# Minibinder variants against a DUF2185 protein

The binder covers a patch of strands and neighbouring loops on a DUF2185 domain-containing protein from Myxococcota, where hydrophobic side chains lie among charged ones. The 94-residue minibinder meets this surface mainly with four strands and a loop near its C-terminus.

Target sequence: METPMSDREFAAYVCDHVFEGSRPVLLVAHEDGAWQFLCGDSHGSDAIPRVVGMNHILDADPSLRDVLNLPNNWEAERSSVGLAWTRTRLDPTAQ

Starting binder: RLSPAEYREALVERFQHESIRDRRGRLVARAEEVGEGLRNSLVDRRGEDWLIFTFPSRDEDGEQVFLTFRIDRNDPRRVEIEVLRFHNAYIPLR

Every structure and binding outcome here is computed, and none is measured. Each trial is compared with the parent sequence, meaning the best design so far. Target residues are always marked as such; all others belong to the binder.

## Trial 1

Q: What does R46->H/T54->M do in the first and second strands?

A: The pair is predicted to be neutral and is not kept. R46 only grazes the target, whereas H46 rests on target E9, F10 and A11 and hydrogen-bonds to the target E9 backbone. Position 54 trades target I48 for target Y13 and P49. Meanwhile, D44 loses its hydrogen bond to the target V51 backbone, so gains and losses may cancel.

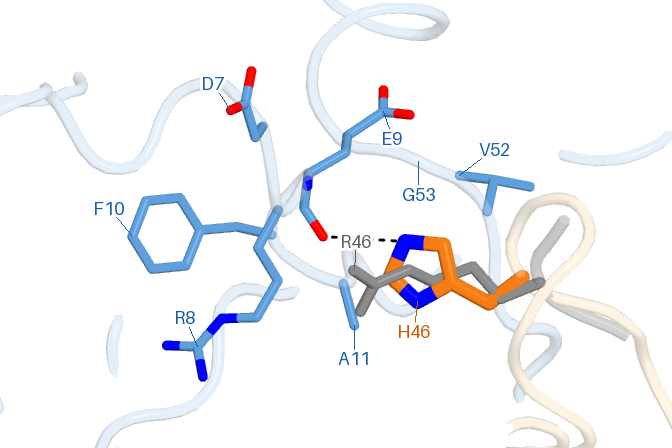
R46->H beside target R8, E9, F10 and A11, with the old side chain gray, the new one orange and target residues blue. Each close-up shows one of several predicted models, with close polar atoms joined by dashes; only those that persist from model to model count as bonds in the text.

## Trial 2

Q: How does L84->E, an acid in the fourth strand, fare?

A: It comes out behind in the prediction. L84 lies against target Y13 and P49, and the glutamate variant cannot be placed reliably. A charge is probably a poor match for these rings.

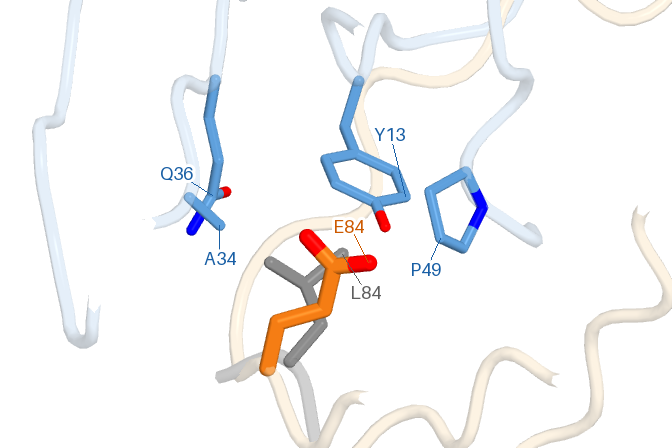
L84->E laid onto the parent's pose, near target Y13, Q36 and P49.

## Trial 3

Q: What follows from F66->I in the third strand?

A: The modelled interaction gets weaker. F66 covers target I48 and P49, and with isoleucine no dependable binding arrangement emerges. Hydrophobicity alone seems insufficient, so the ring's reach or flat shape may matter.

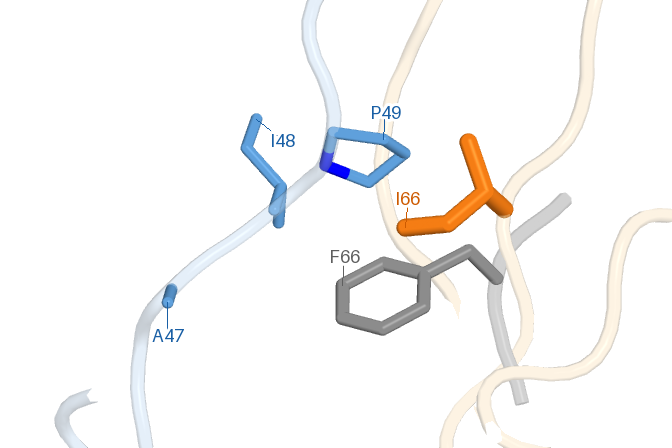
F66->I beside target A47, I48 and P49.

## Trial 4

Q: What is the effect of I91->T in the C-terminal loop?

A: The calculation shows no preference, and the parent sequence stays. Either side chain merely brushes target H43, which may explain the tolerance. New contacts elsewhere, R46 with target V52 and H87 with target E31, bring no clear advantage.

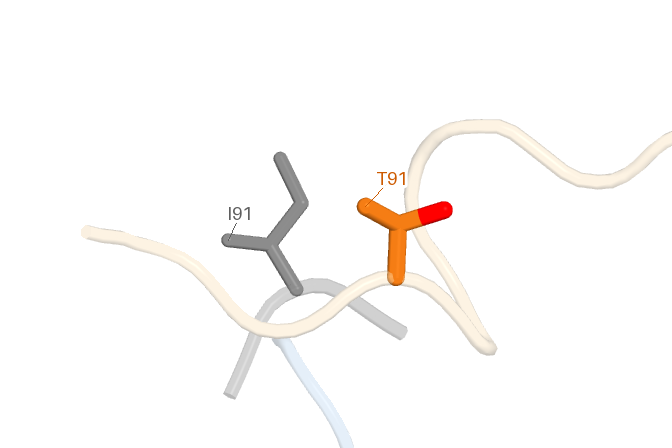
I91->T, with no target residue close enough to be drawn.

## Trial 5

Q: How does the small, polar replacement F66->S compare?

A: It is predicted to be deleterious, and the binder's placement becomes uncertain. Serine offers little surface to target I48 and P49. Like isoleucine, it probably cannot fill the space that phenylalanine occupies.

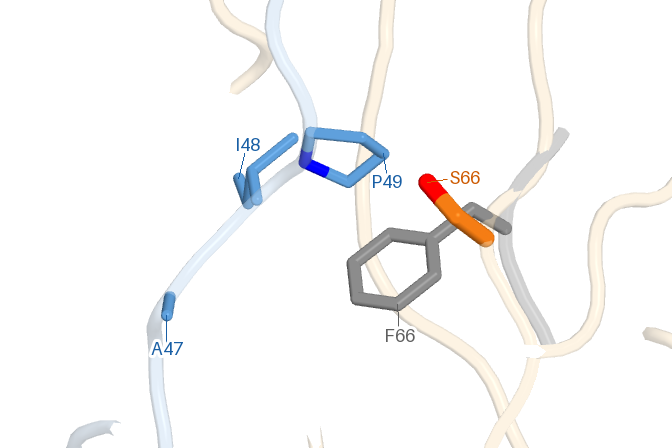
F66->S next to target A47, I48 and P49.

## Trial 6

Q: What happens when D44->E/I91->T alters the first strand and the C-terminal loop?

A: The variant comes out level in the prediction and is set aside. Although the binder shifts, E44 keeps the aspartate's salt bridge to target R50 and its hydrogen bond to the target V51 backbone. T91 makes no lasting contact. The site appears to accept an acid of either length.

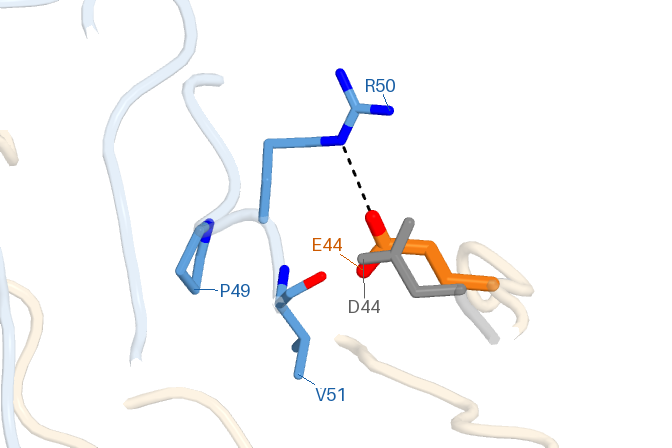
D44->E with target P49, R50 and V51.

## Trial 7

Q: Where does R46->L in the first strand rank?

A: It comes out far ahead in the prediction and becomes the parent sequence. Arginine only skims target R8, E9 and A11, while leucine settles against target E9, F10 and A11. D44 adds packing with target V51, and L42 leaves target R50.

A compact hydrophobic side chain probably suits this patch better than a long, charged one. Histidine reaches the same residues in trial 1 without a gain, but it is more polar and comes with a second mutation.

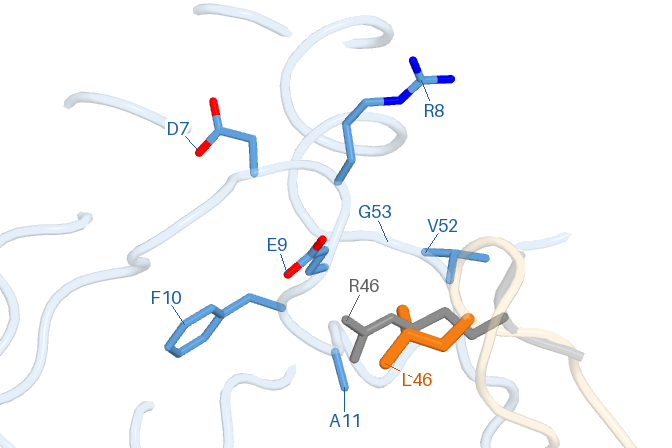
R46->L among target R8, E9, F10, A11 and V52.

## Trial 8

Q: Does R85->H, just after the fourth strand, change anything?

A: The modelled interaction is about as strong as before, so R85 stays. Both residues hydrogen-bond to target Q36 through their backbone, which plausibly makes the side chain secondary.

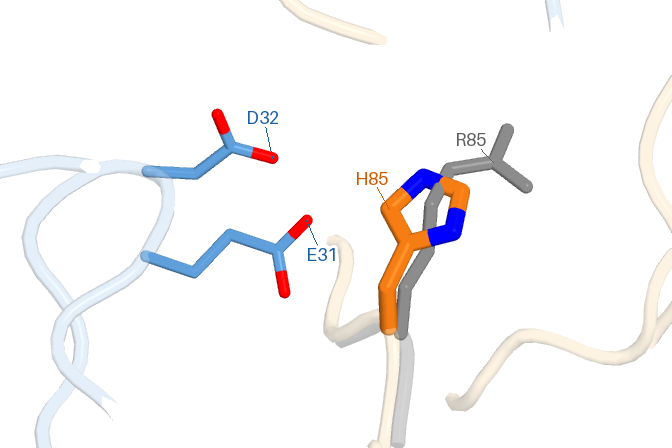
R85->H near target E31 and D32.

## Trial 9

Q: What does the hydrophobic substitution D44->V do?

A: It is strongly disfavored by the calculation, which finds no reliable placement for the variant. D44 packs against target R50 and V51, pairing with the charge of the former and hydrogen-bonding to the backbone of the latter. A valine side chain can form neither polar bond. Since glutamate is tolerated in trial 6, the carboxylate is probably what counts.

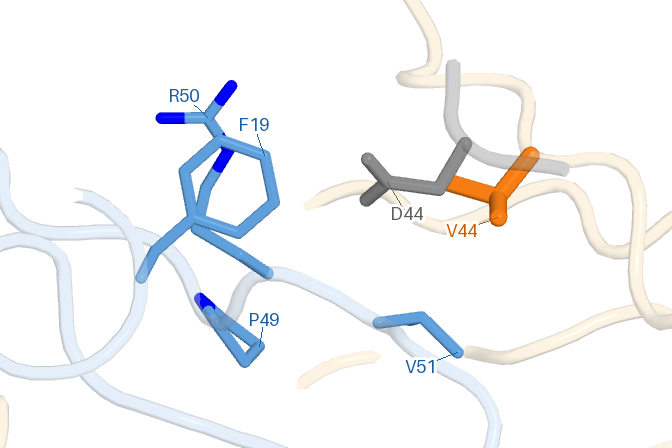
D44->V beside target F19, P49, R50 and V51.

## Trial 10

Q: How does L84->K, a positive charge in the fourth strand, fare?

A: The modelled interaction gets weaker. Leucine touches target Y13, Q36 and P49 in this parent sequence, whereas lysine touches target Y13 and A34. The binder shifts, and R85 loses its backbone hydrogen bond to target Q36. With both charges disfavored, this position appears to prefer a nonpolar residue.

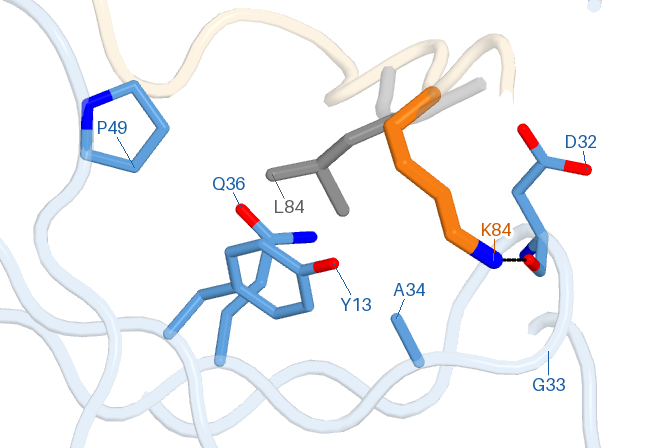
L84->K with target Y13, A34, Q36 and P49.

## Trial 11

Q: What comes of shortening a C-terminal loop residue with N88->A?

A: The mutation is predicted to be beneficial and joins L46 in the parent sequence. N88 has no persistent partner, but A88 nestles against target L38 and H43, and its backbone hydrogen-bonds to that histidine. The binder shifts, gaining contacts such as L46 with target D7 and losing others such as P56 with target I48. The small methyl group may let the loop approach more closely.

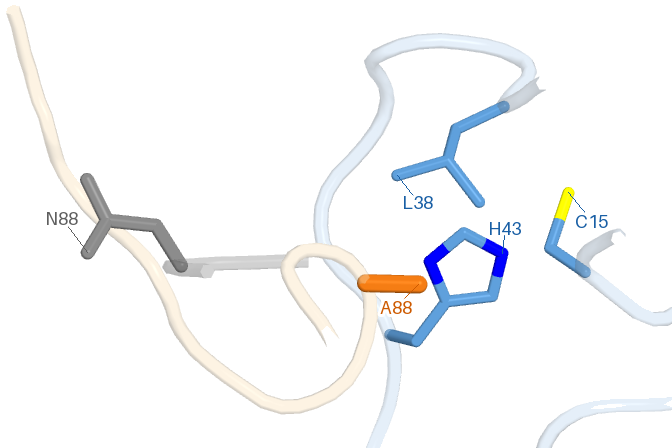
N88->A near target C15, L38 and H43, with the old binder laid onto the new pose.

## Trial 12

Q: How does H87->R in the same loop compare?

A: It is predicted to be neutral and is not adopted here. Arginine replaces a hydrogen bond to target E31 with a salt bridge, keeping the backbone bond to target Q36 and the contact with target L90. Its packing moves from target A29 to target Q36, and L46 loses target D7. The exchange may be roughly even.

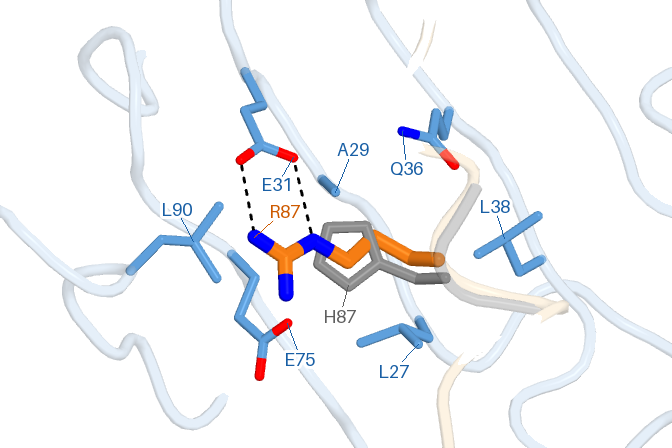
H87->R among target A29, E31, Q36 and L90.

## Trial 13

Q: What does R70->F do in the third strand?

A: The calculation neither favors nor disfavors it, leaving the parent sequence unchanged. R70 hardly reaches target R8 and A11, while F70 leans on target R8. Elsewhere, L46 gains target V51, but F86 loses target V14 and C15, among other changes that may offset each other.

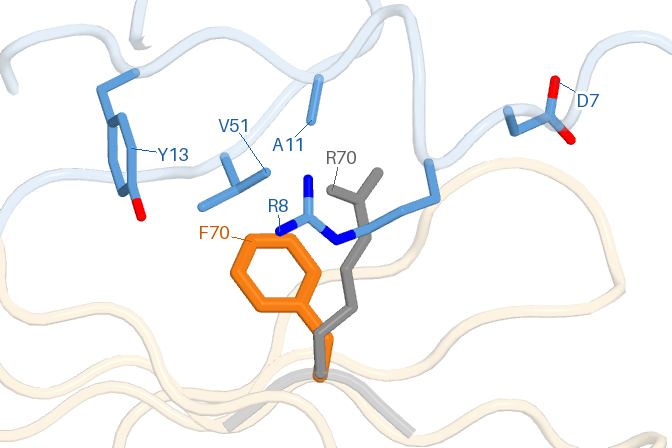
R70->F near target R8, A11, Y13 and V51.

## Trial 14

Q: What happens when the two are combined as R70->F/H87->R?

A: The modelled interaction gets stronger, and both mutations enter the parent sequence. F70 now lies against target A11 and V51 as well as target R8, and R87 forms its salt bridge with target E31. E82 gives up packing against target Y13.

Neither mutation helps alone, so the gain belongs to the pair. Fuller burial of the ring may contribute, though the contacts do not show why that should depend on R87.

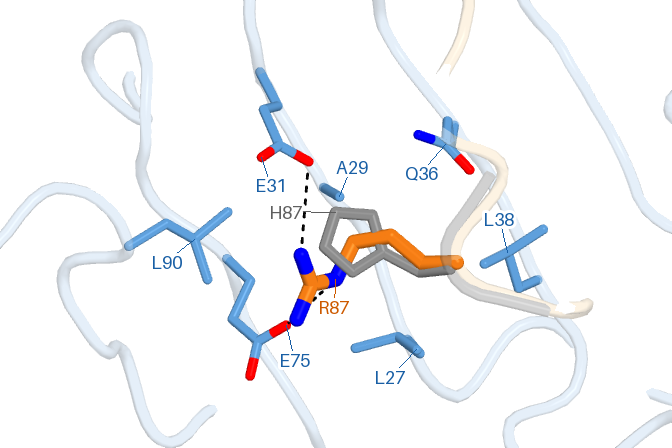
H87->R with target E31, Q36, E75 and L90.

## Trial 15

Q: What is the result of F86->L in the C-terminal loop?

A: It comes out about even in the prediction, and F86 stays. Phenylalanine spans target V14, C15, L38, A47, I48 and P49, while leucine reaches only target Q36 and P49, and R87 loses its salt bridge. A89 may compensate by packing against target S42 and forming a backbone-to-backbone hydrogen bond with target H43.

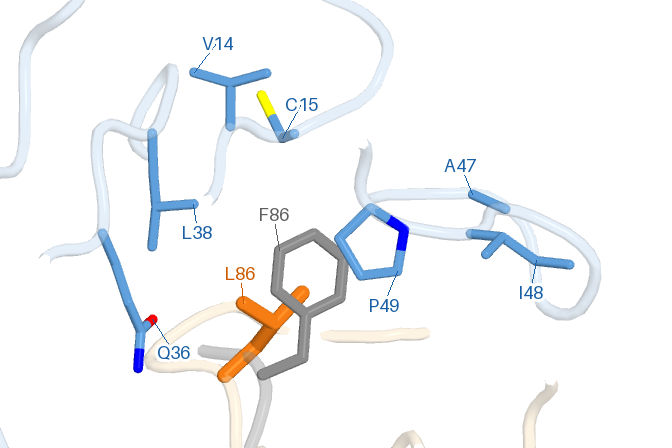
F86->L among target V14, C15, Q36, L38, I48 and P49.

## Trial 16

Q: How does D44->E/Y90->R, in the first strand and C-terminal loop, fare?

A: The pair is predicted to be neutral and is not kept. E44 again preserves the salt bridge to target R50 and the hydrogen bond to target V51, though it no longer packs against that valine. Neither Y90 nor R90 holds a steady contact in this background.

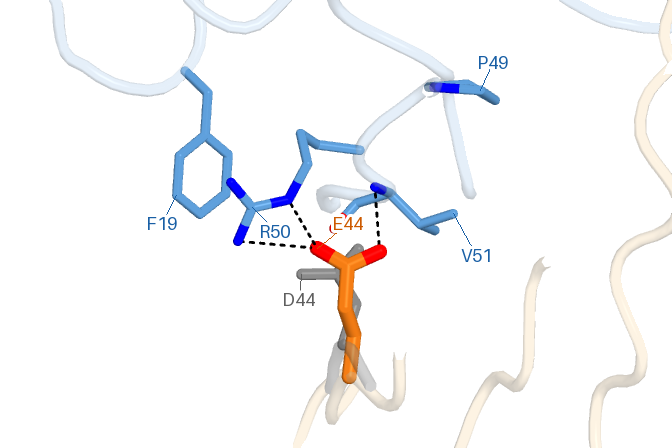
D44->E beside target F19, P49, R50 and V51.

## What this target wants from a binder

The best design carries R46->L/R70->F/H87->R/N88->A. It comes out far ahead of the start in the prediction, and its interface is modelled with confidence.

Final binder: RLSPAEYREALVERFQHESIRDRRGRLVARAEEVGEGLRNSLVDRLGEDWLIFTFPSRDEDGEQVFLTFFIDRNDPRRVEIEVLRFRAAYIPLR

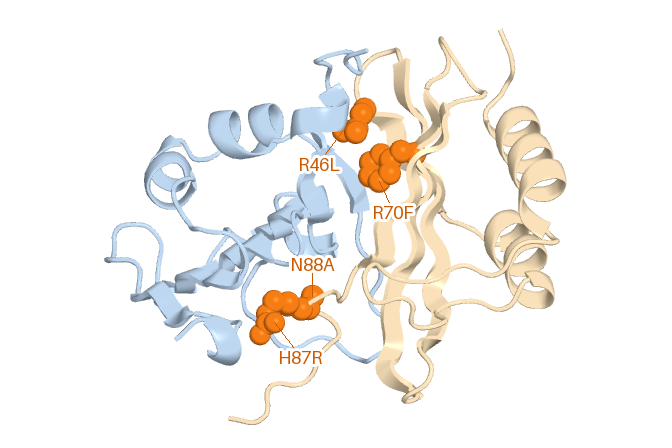
The final complex, with the target pale blue, the binder pale orange and side chains that differ from the start as orange spheres.

In the strands, the predictions favor an acid at position 44, facing target R50 and the target V51 backbone. They also favor hydrophobic packing: leucine at 46 by target A11 and V51, phenylalanine at 66 over target I48 and P49, and leucine at 84 against target Y13 and P49.

In the C-terminal loop, they favor a small alanine at 88 beside target L38 and H43. Arginine at 87, facing target E31, is favored only together with phenylalanine at 70, which covers target R8, A11 and V51. Positions 85, 86, 90 and 91 tolerate the replacements tried.

The calculations argue against exchanging the acid at 44 for valine, putting a smaller, nonaromatic residue at 66, or placing either charge at 84.